The target was a cold-shock protein from Bradyrhizobium.

Target sequence: MATGTIKKWIDERGFGFVKPDDGGADVFLHISALPQGAQIEVGMRLSFEVAPDPRSGRTRARDVRLDCV

Starting antibody Fv, with heavy chain (HC) and light chain (LC) each numbered sequentially: VH: EVQLQQSGPELEKPGASVKISCMASGYTSDYVFYNWVKQSNGKSLEWIGNIFTVVDVPRYNQKFKDKATLTVDKSSSTAYMQLKSLTSEDSAVYYCARIEYDVDSDTDNFYWGQGTSVTVSS VL: DIVMTQSPATLSVTPGDRVSLSCRASQSRKIVLHWYQQKSHESPRLLIKYGEQVGIPSRFSGSGSGSDFTLSINSVEPEDVGVYYCQNDNALSSTFGSGTKLEIK

In silico complex, binder last:
């Protein structure tokens, strides 16, 4: 279980990136990994599982949960 | 610069299947969408669906959900669309369109294939 | 499903005319609008991406927001003959308008 903050969100394409709290490389986030109906804004807090994505050289978020403000 | 080359014209009988390829050459991006578009009678454009190369699950227009199957082979930079149970209503030109997102420049680039004609005879 | 309505279906003009092509979406939320030109026997060509020109002649411009969008050509040239399509292309789905055919008188 990792935590982080939405760094970038490309709403028209349904993906973006999370800055992890541990200071690691940015984590890829796709809309399909989000709870249904979630609205995403830069600065939102999340908890997520991390998996490698060898195709991009970035890690990917899975099983995402939006944290309360 | 990216160039898209689609497979050649298809002439098929009703009930057959056809698989159209769309091969990309040139610049490589990690964040790529392959869209497929049907054009009937030289005018009506219909979005069939797309596949985002990072995610394994394609998205479909509901009208084409039971007609088309979209796949991608990342090792050859080739997208595929299979059309099954062909009827004369499937006779059309089919385009692939590749949208690349560049994270560093925060920009999209759009590329269209030359189209593939499918003719279903009786 | 989002419906994209284009008008007029055909627009006949004289070179040098200023013209406007209309595209209306059936909803005002989550519209990501693009404009394409398609010449006879060619693939569609992207003109305007999300309201921005894409390496195209400066006489083409896109405007509008919400559900109402316009493609303007401020001085039509004979090479502009073709069909113009609008498209909503958001993260969930894509829909094209029926097109506006531009002709020279």
């Amino acid at each position: 279980m990792a935590t982080g903050t939405i760094k970038k969100w490309i709403d028209e394409r349904g993906f973006g990136f999370v800055k992890p709290d541990d200071g690691g490389a940015d984590v890829f986030l796709h809309i399909s990994a989000l709870p249904q109906g979630a609205q995403i804004e830069v600065g939102m807090r999340l908890s997520f599982e991390v998996a490698p994505d060898p195709r991009s050289g970035r890690t990917r978020a899975r099983d995402v949960r939006l944290d309360c403000v | 610069e990216v160039q898209l080359q689609q497979s050649g014209p298809e002439l098929e009988k009703p009930g057959a299947s056809v698989k159209i390829s769309c091969m990309a050459s040139g610049y490589t991006s990690d964040y790529v969408f392959y869209n497929w578009v049907k054009q009937s009678n030289g005018k009506s454009l219909e979005w069939i669906g797309n596949i985002f190369t990072v995610v394994d699950v394609p998205r479909y227009n509901q009208k084409f959900k039971d007609k088309a199957t979209l796949t991608v082979d990342k090792s050859s930079s080739t997208a595929y669309m299979q059309l099954k149970s062909l009827t004369s209503e499937d006779s059309a030109v089919y385009y692939c369109a590749r949208i690349e997102y560049d994270v560093d420049s925060d920009t999209d680039n759009f590329y269209w294939g030359q189209g593939t004609s499918v003719t279903v005879s009786s | 499903d989002i419906v994209m309505t284009q008008s007029p279906a055909t627009l006949s003009v004289t070179p040098g005319d200023r013209v406007s092509l209309s595209c209306r979406a059936s909803q005002s939320r989550k519209i990501v609008l693009h404009w394409y030109q398609q010449k006879s026997h060619e693939s569609p060509r992207l003109l305007i991406k999300y309201g921005e020109q894409v390496g195209i002649p400066s006489r083409f411009s896109g405007s509008g927001s919400g559900s109402d969008f316009t493609l303007s050509i401020n001085s039509v040239e004979p090479e502009d003959v073709g069909v113009y399509y609008c498209q909503n292309d958001n993260a969930l789905s894509s829909t094209f308008g029926s097109g506006t055919k531009l002709e020279i008188k």

All structures and outcomes were predicted by computation, and none was measured by experiment.

## Mutant 1: HC V103P

HC V103, in CDR-H3, rested against target F17. Per the model, V103P probably impaired recognition, so the starting design remained the baseline. Proline still touched F17, and HC Y31 gained packing against target R58. These contacts did not explain the decline, though proline may have constrained the loop unfavorably.

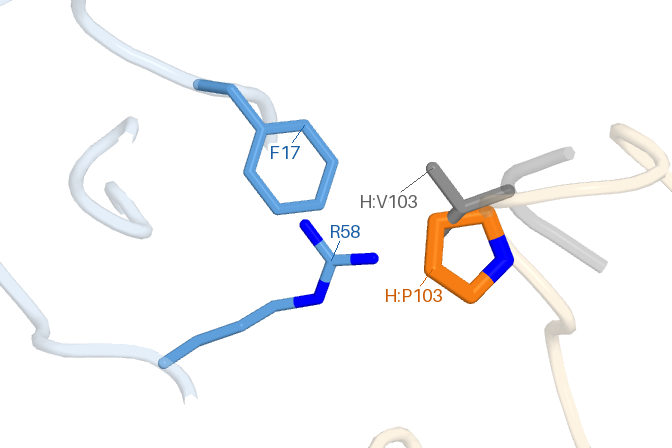
HC V103P beside target F17 and R58, with the old side chain gray, the new one orange and target residues blue. Throughout, dashed lines are the polar contacts of just the one model drawn; the text goes by what most predictions agree on, which may be fewer bonds.

## Mutant 2: HC F52I, V54W and V103D

In CDR-H2, HC F52 lay against target F15, F28 and H30, and HC V54 against F28, while HC V103 met target F17. Together, F52I, V54W and V103D produced much weaker predicted binding. No reliable binding arrangement emerged. A lost ring, added bulk or a charge beside a nonpolar surface could each have contributed.

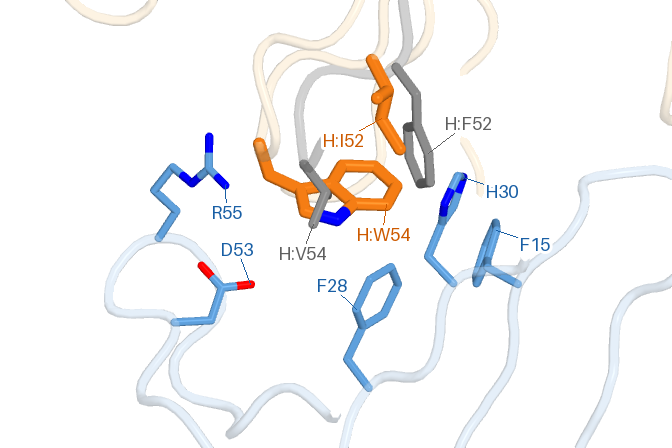
HC V54W and F52I overlaid on the baseline pose, near target F15, F28 and H30.

## Mutant 3: HC D30H

HC D30, in CDR-H1, only grazed target R55. With D30H introduced, modelled binding held about steady, and the baseline was retained. Histidine hydrogen-bonded to the R55 backbone and leaned on target S56, but these contacts apparently brought little net benefit.

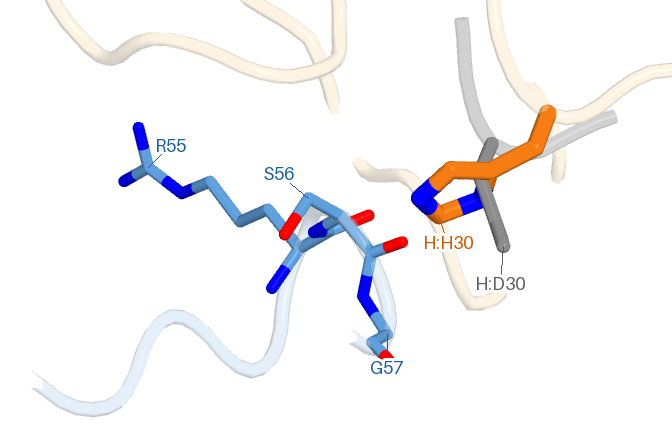
HC D30H beside target R55, S56 and G57.

## Mutant 4: HC Y101I

HC Y101, in CDR-H3, contacted target I10 and F15. When Y101I was applied, predicted binding went down sharply. The mutant could not be placed on the target with confidence. Hydrophobicity alone seemed insufficient here, perhaps because branched isoleucine lacks the reach and flat face of an aromatic ring.

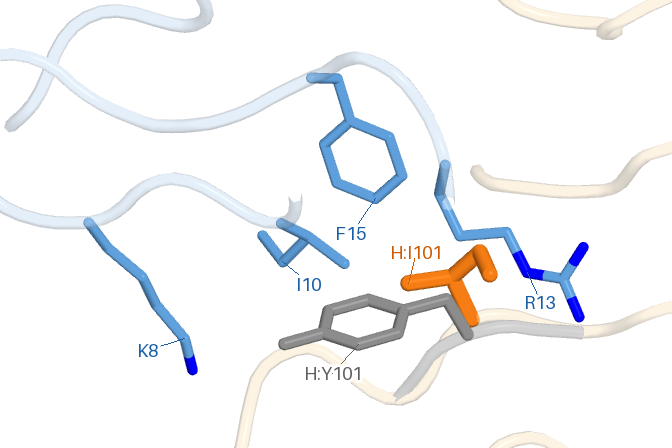
HC Y101I overlaid on the baseline pose, near target K8, I10, R13 and F15.

## Mutant 5: HC V55A

HC V55, in CDR-H2, sat against target H30. Introducing V55A lowered computed binding. Alanine kept the contact but, with two fewer carbons, probably covered less of the histidine ring.

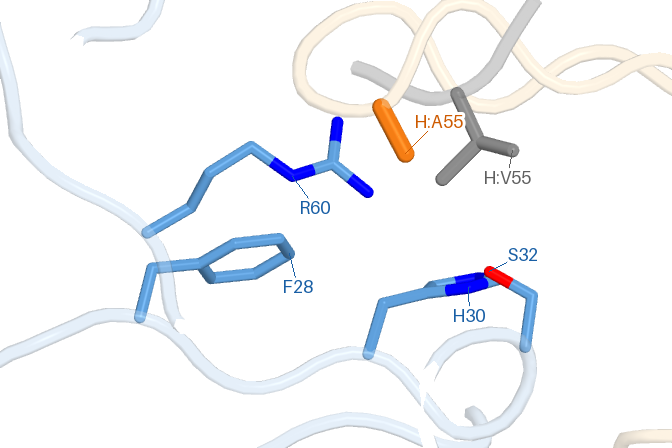
HC V55A beside target F28, H30, S32 and R60.

## Mutant 6: HC V103A

HC V103, the neighbor of target F17, was shortened to alanine. According to the model, V103A probably impaired recognition. The F17 contact survived, as it had with proline, suggesting that valine's branched shape fitted the ring better than either replacement.

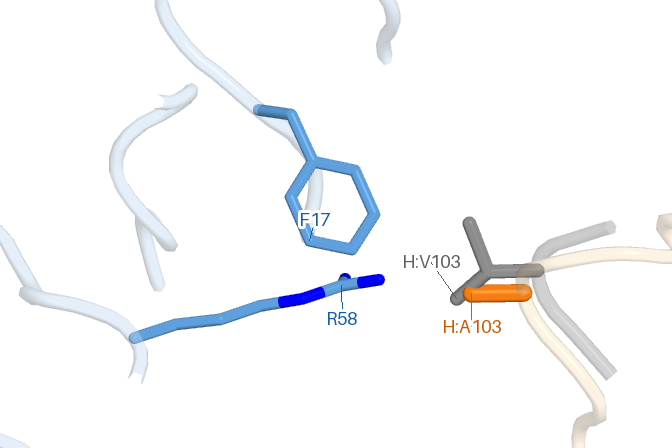
HC V103A beside target F17 and R58.

## Mutant 7: HC Y31H and V103D, LC R29L

HC Y31, in CDR-H1, touched target F15, F17 and F28 and hydrogen-bonded to R58. HC V103 also met F17, while LC R29, in CDR-L1, merely brushed target Q39. The three mutations produced far weaker predicted binding, with no trustworthy model of the complex. Making two partners of the target's phenylalanines more polar was a plausible cause. V103D also appeared in mutant 2, but never alone, so its share was unknown.

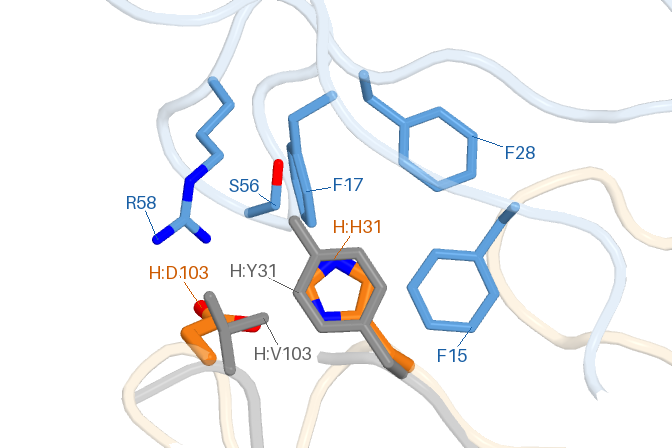
HC Y31H and V103D overlaid on the baseline pose, near target F15, F17, F28 and R58.

## Mutant 8: HC V54E

HC V54 made a nonpolar contact with target F28. With V54E in place, predicted binding was roughly steady, and the mutation was not kept. Glutamate still met F28, hydrogen-bonded to target S56 and formed a salt bridge with R58. Repulsion from nearby target D53, and the cost of stripping water from a carboxylate, may have cancelled these gains.

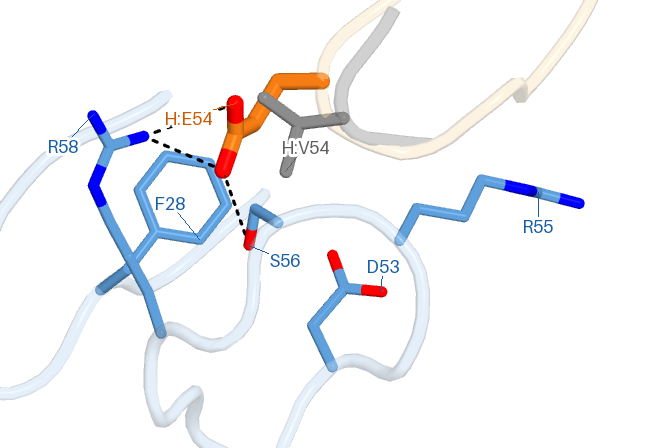
HC V54E beside target F28, D53, S56 and R58.

## Mutant 9: LC A91R

LC A91, in CDR-L3, touched target R13 and shared a backbone-to-backbone hydrogen bond with E12. When A91R was applied, computed binding stayed essentially flat, leaving the baseline unchanged. Arginine preserved that bond and lay along target E12, R13, G14 and I31. It also formed a salt bridge with target D11 and hydrogen-bonded to its backbone. Immobilizing and dehydrating a long, charged side chain may have cost as much as these contacts returned.

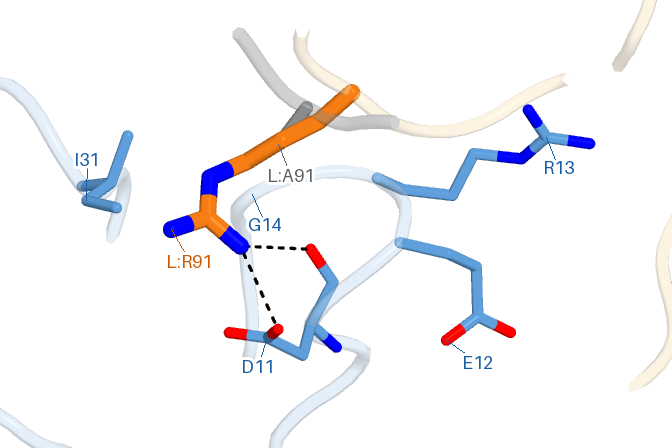
LC A91R beside target D11, E12, R13, G14 and I31.

## Mutant 10: HC Y101W and F110L, LC N90M

HC Y101 rested on target I10 and F15, whereas HC F110 (CDR-H3) and LC N90 (CDR-L3) scarcely reached target R13 and E12, respectively. Introducing Y101W, F110L and N90M lowered predicted binding. Tryptophan spread across target K8, I10, F15 and F17, methionine met E12, and leucine made no lasting contact. HC V103 lost its hold on F17, so the larger ring may have displaced a useful neighbor, although the three effects could not be separated.

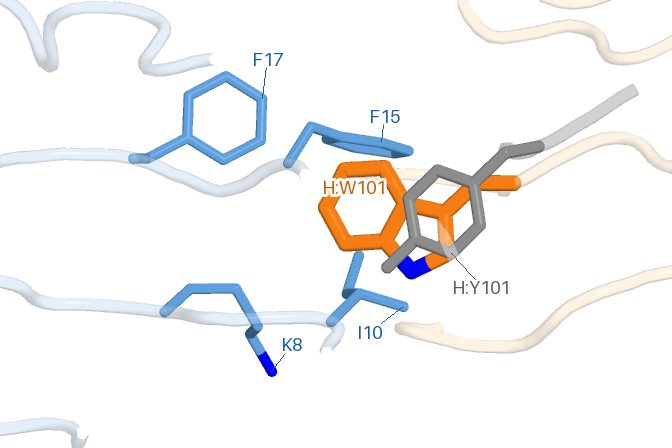
HC Y101W beside target K8, I10, F15 and F17.

## Mutant 11: LC D89Q

LC D89, in CDR-L3, formed a salt bridge with target R13. Per the model, D89Q probably impaired recognition severely. No dependable pose was found. Glutamine can hydrogen-bond but is neutral, which suggested that R13 needed a negative charge at this position.

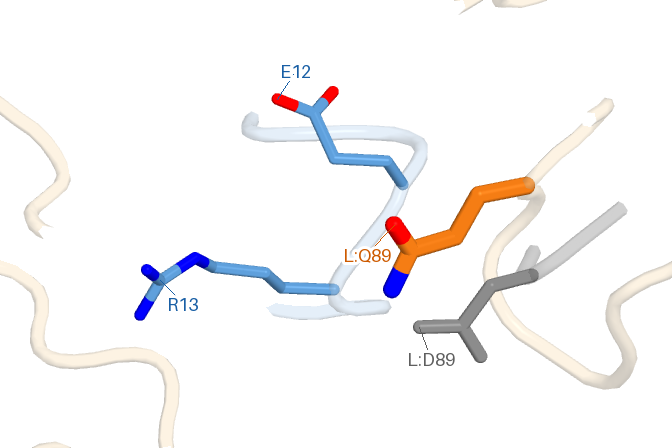
LC D89Q beside target E12 and R13.

## Mutant 12: LC D89E

The same partner of target R13, LC D89, was lengthened by one methylene group. What D89E produced was tighter predicted binding, and this mutant became the baseline. The salt bridge persisted, and LC N90 now settled against target E12. The longer acid probably reached the arginine with more comfortable geometry.

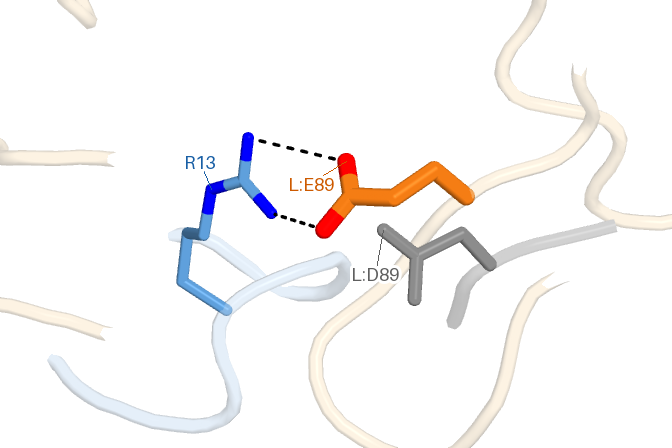
LC D89E beside target R13.

## Mutant 13: HC D30F and V54A, LC A91L

In the new baseline, HC D30 skimmed target R55, S56 and R58, HC V54 touched target F28, and LC A91 engaged target E12 and R13. With D30F, V54A and A91L introduced, modelled binding was tighter, and all three joined the baseline.

Phenylalanine lay against R55 and S56. Alanine retained F28, and its backbone hydrogen-bonded to target R60. Leucine kept the backbone bond to E12 while covering target E12, R13 and G14. Elsewhere, HC V55 reached F28 and HC Y101 reached target K8, but HC Y31 lost target F15, LC N90 lost E12, and HC K74 lay near the similarly charged R55. Better overall packing may have outweighed these costs, but no single mutation could be credited.

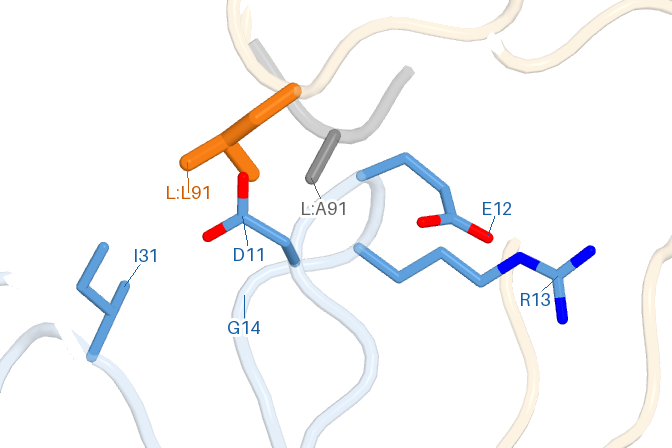
LC A91L beside target D11, E12, R13, G14 and I31.

## Mutant 14: HC F33R

HC F33, in CDR-H1, pressed against target R13 and F15. When F33R was applied, predicted binding fell steeply. Arginine lost F15 and stayed against R13, bringing positive charges together. Among other shifts, HC F30 lost target R55 and HC F52 lost target F28. Repulsion and lost aromatic packing probably outweighed new hydrogen bonds from HC Y31 to target R58 and from LC Y50 to R13.

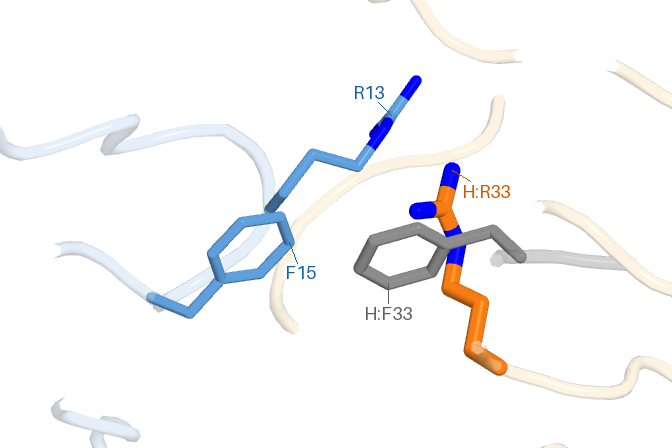
HC F33R beside target R13 and F15.

## Mutant 15: HC F52Y

HC F52 nestled among target F15, F28 and H30. Introducing F52Y greatly lowered computed binding. Tyrosine hydrogen-bonded to the backbone of target R13 and kept F15 and H30, but lost F28. HC F30, A54 and V55 also lost their links to target R55, R60 and F28, respectively. Accommodating the hydroxyl may have shifted the ring and its neighbors.

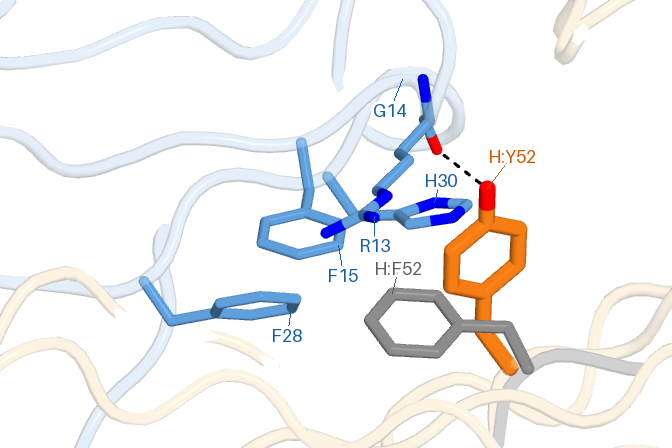
HC F52Y beside target R13, F15, F28 and H30.

## The final design

The best design was mutant 13, carrying HC D30F and V54A with LC D89E and A91L. It was predicted to bind far better than the starting design, with moderate confidence in the modelled interface.

Final sequence: VH: EVQLQQSGPELEKPGASVKISCMASGYTSFYVFYNWVKQSNGKSLEWIGNIFTAVDVPRYNQKFKDKATLTVDKSSSTAYMQLKSLTSEDSAVYYCARIEYDVDSDTDNFYWGQGTSVTVSS VL: DIVMTQSPATLSVTPGDRVSLSCRASQSRKIVLHWYQQKSHESPRLLIKYGEQVGIPSRFSGSGSGSDFTLSINSVEPEDVGVYYCQNENLLSSTFGSGTKLEIK

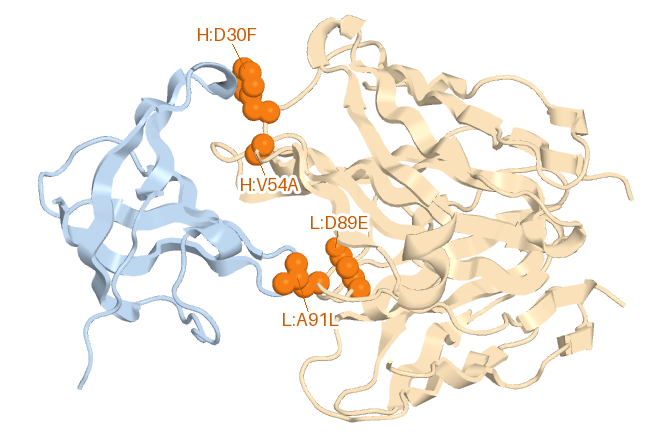
The final complex, with the target pale blue, the binder pale orange and side chains differing from the start as orange spheres.

The predictions favored close, largely nonpolar coverage of target F15, F17, F28 and H30. This came from aromatic rings at HC Y31, F33, F52 and Y101, supported by valines at HC 55 and 103. They also favored an acid at LC 89 facing target R13, preferably glutamate. HC D104, D106 and D108 formed further salt bridges with target R58, K8 and R13, respectively, but were never varied. Phenylalanine at HC 30, alanine at HC 54 and leucine at LC 91 were favored as a set.

The predictions argued against neutralizing LC 89, placing a positive charge at HC 33, adding a hydroxyl at HC 52, removing the ring at HC 101, or trading the supporting valines for alanine. Extra hydrogen bonds or salt bridges from side chains at HC 30, HC 54 and LC 91 brought no clear predicted gain.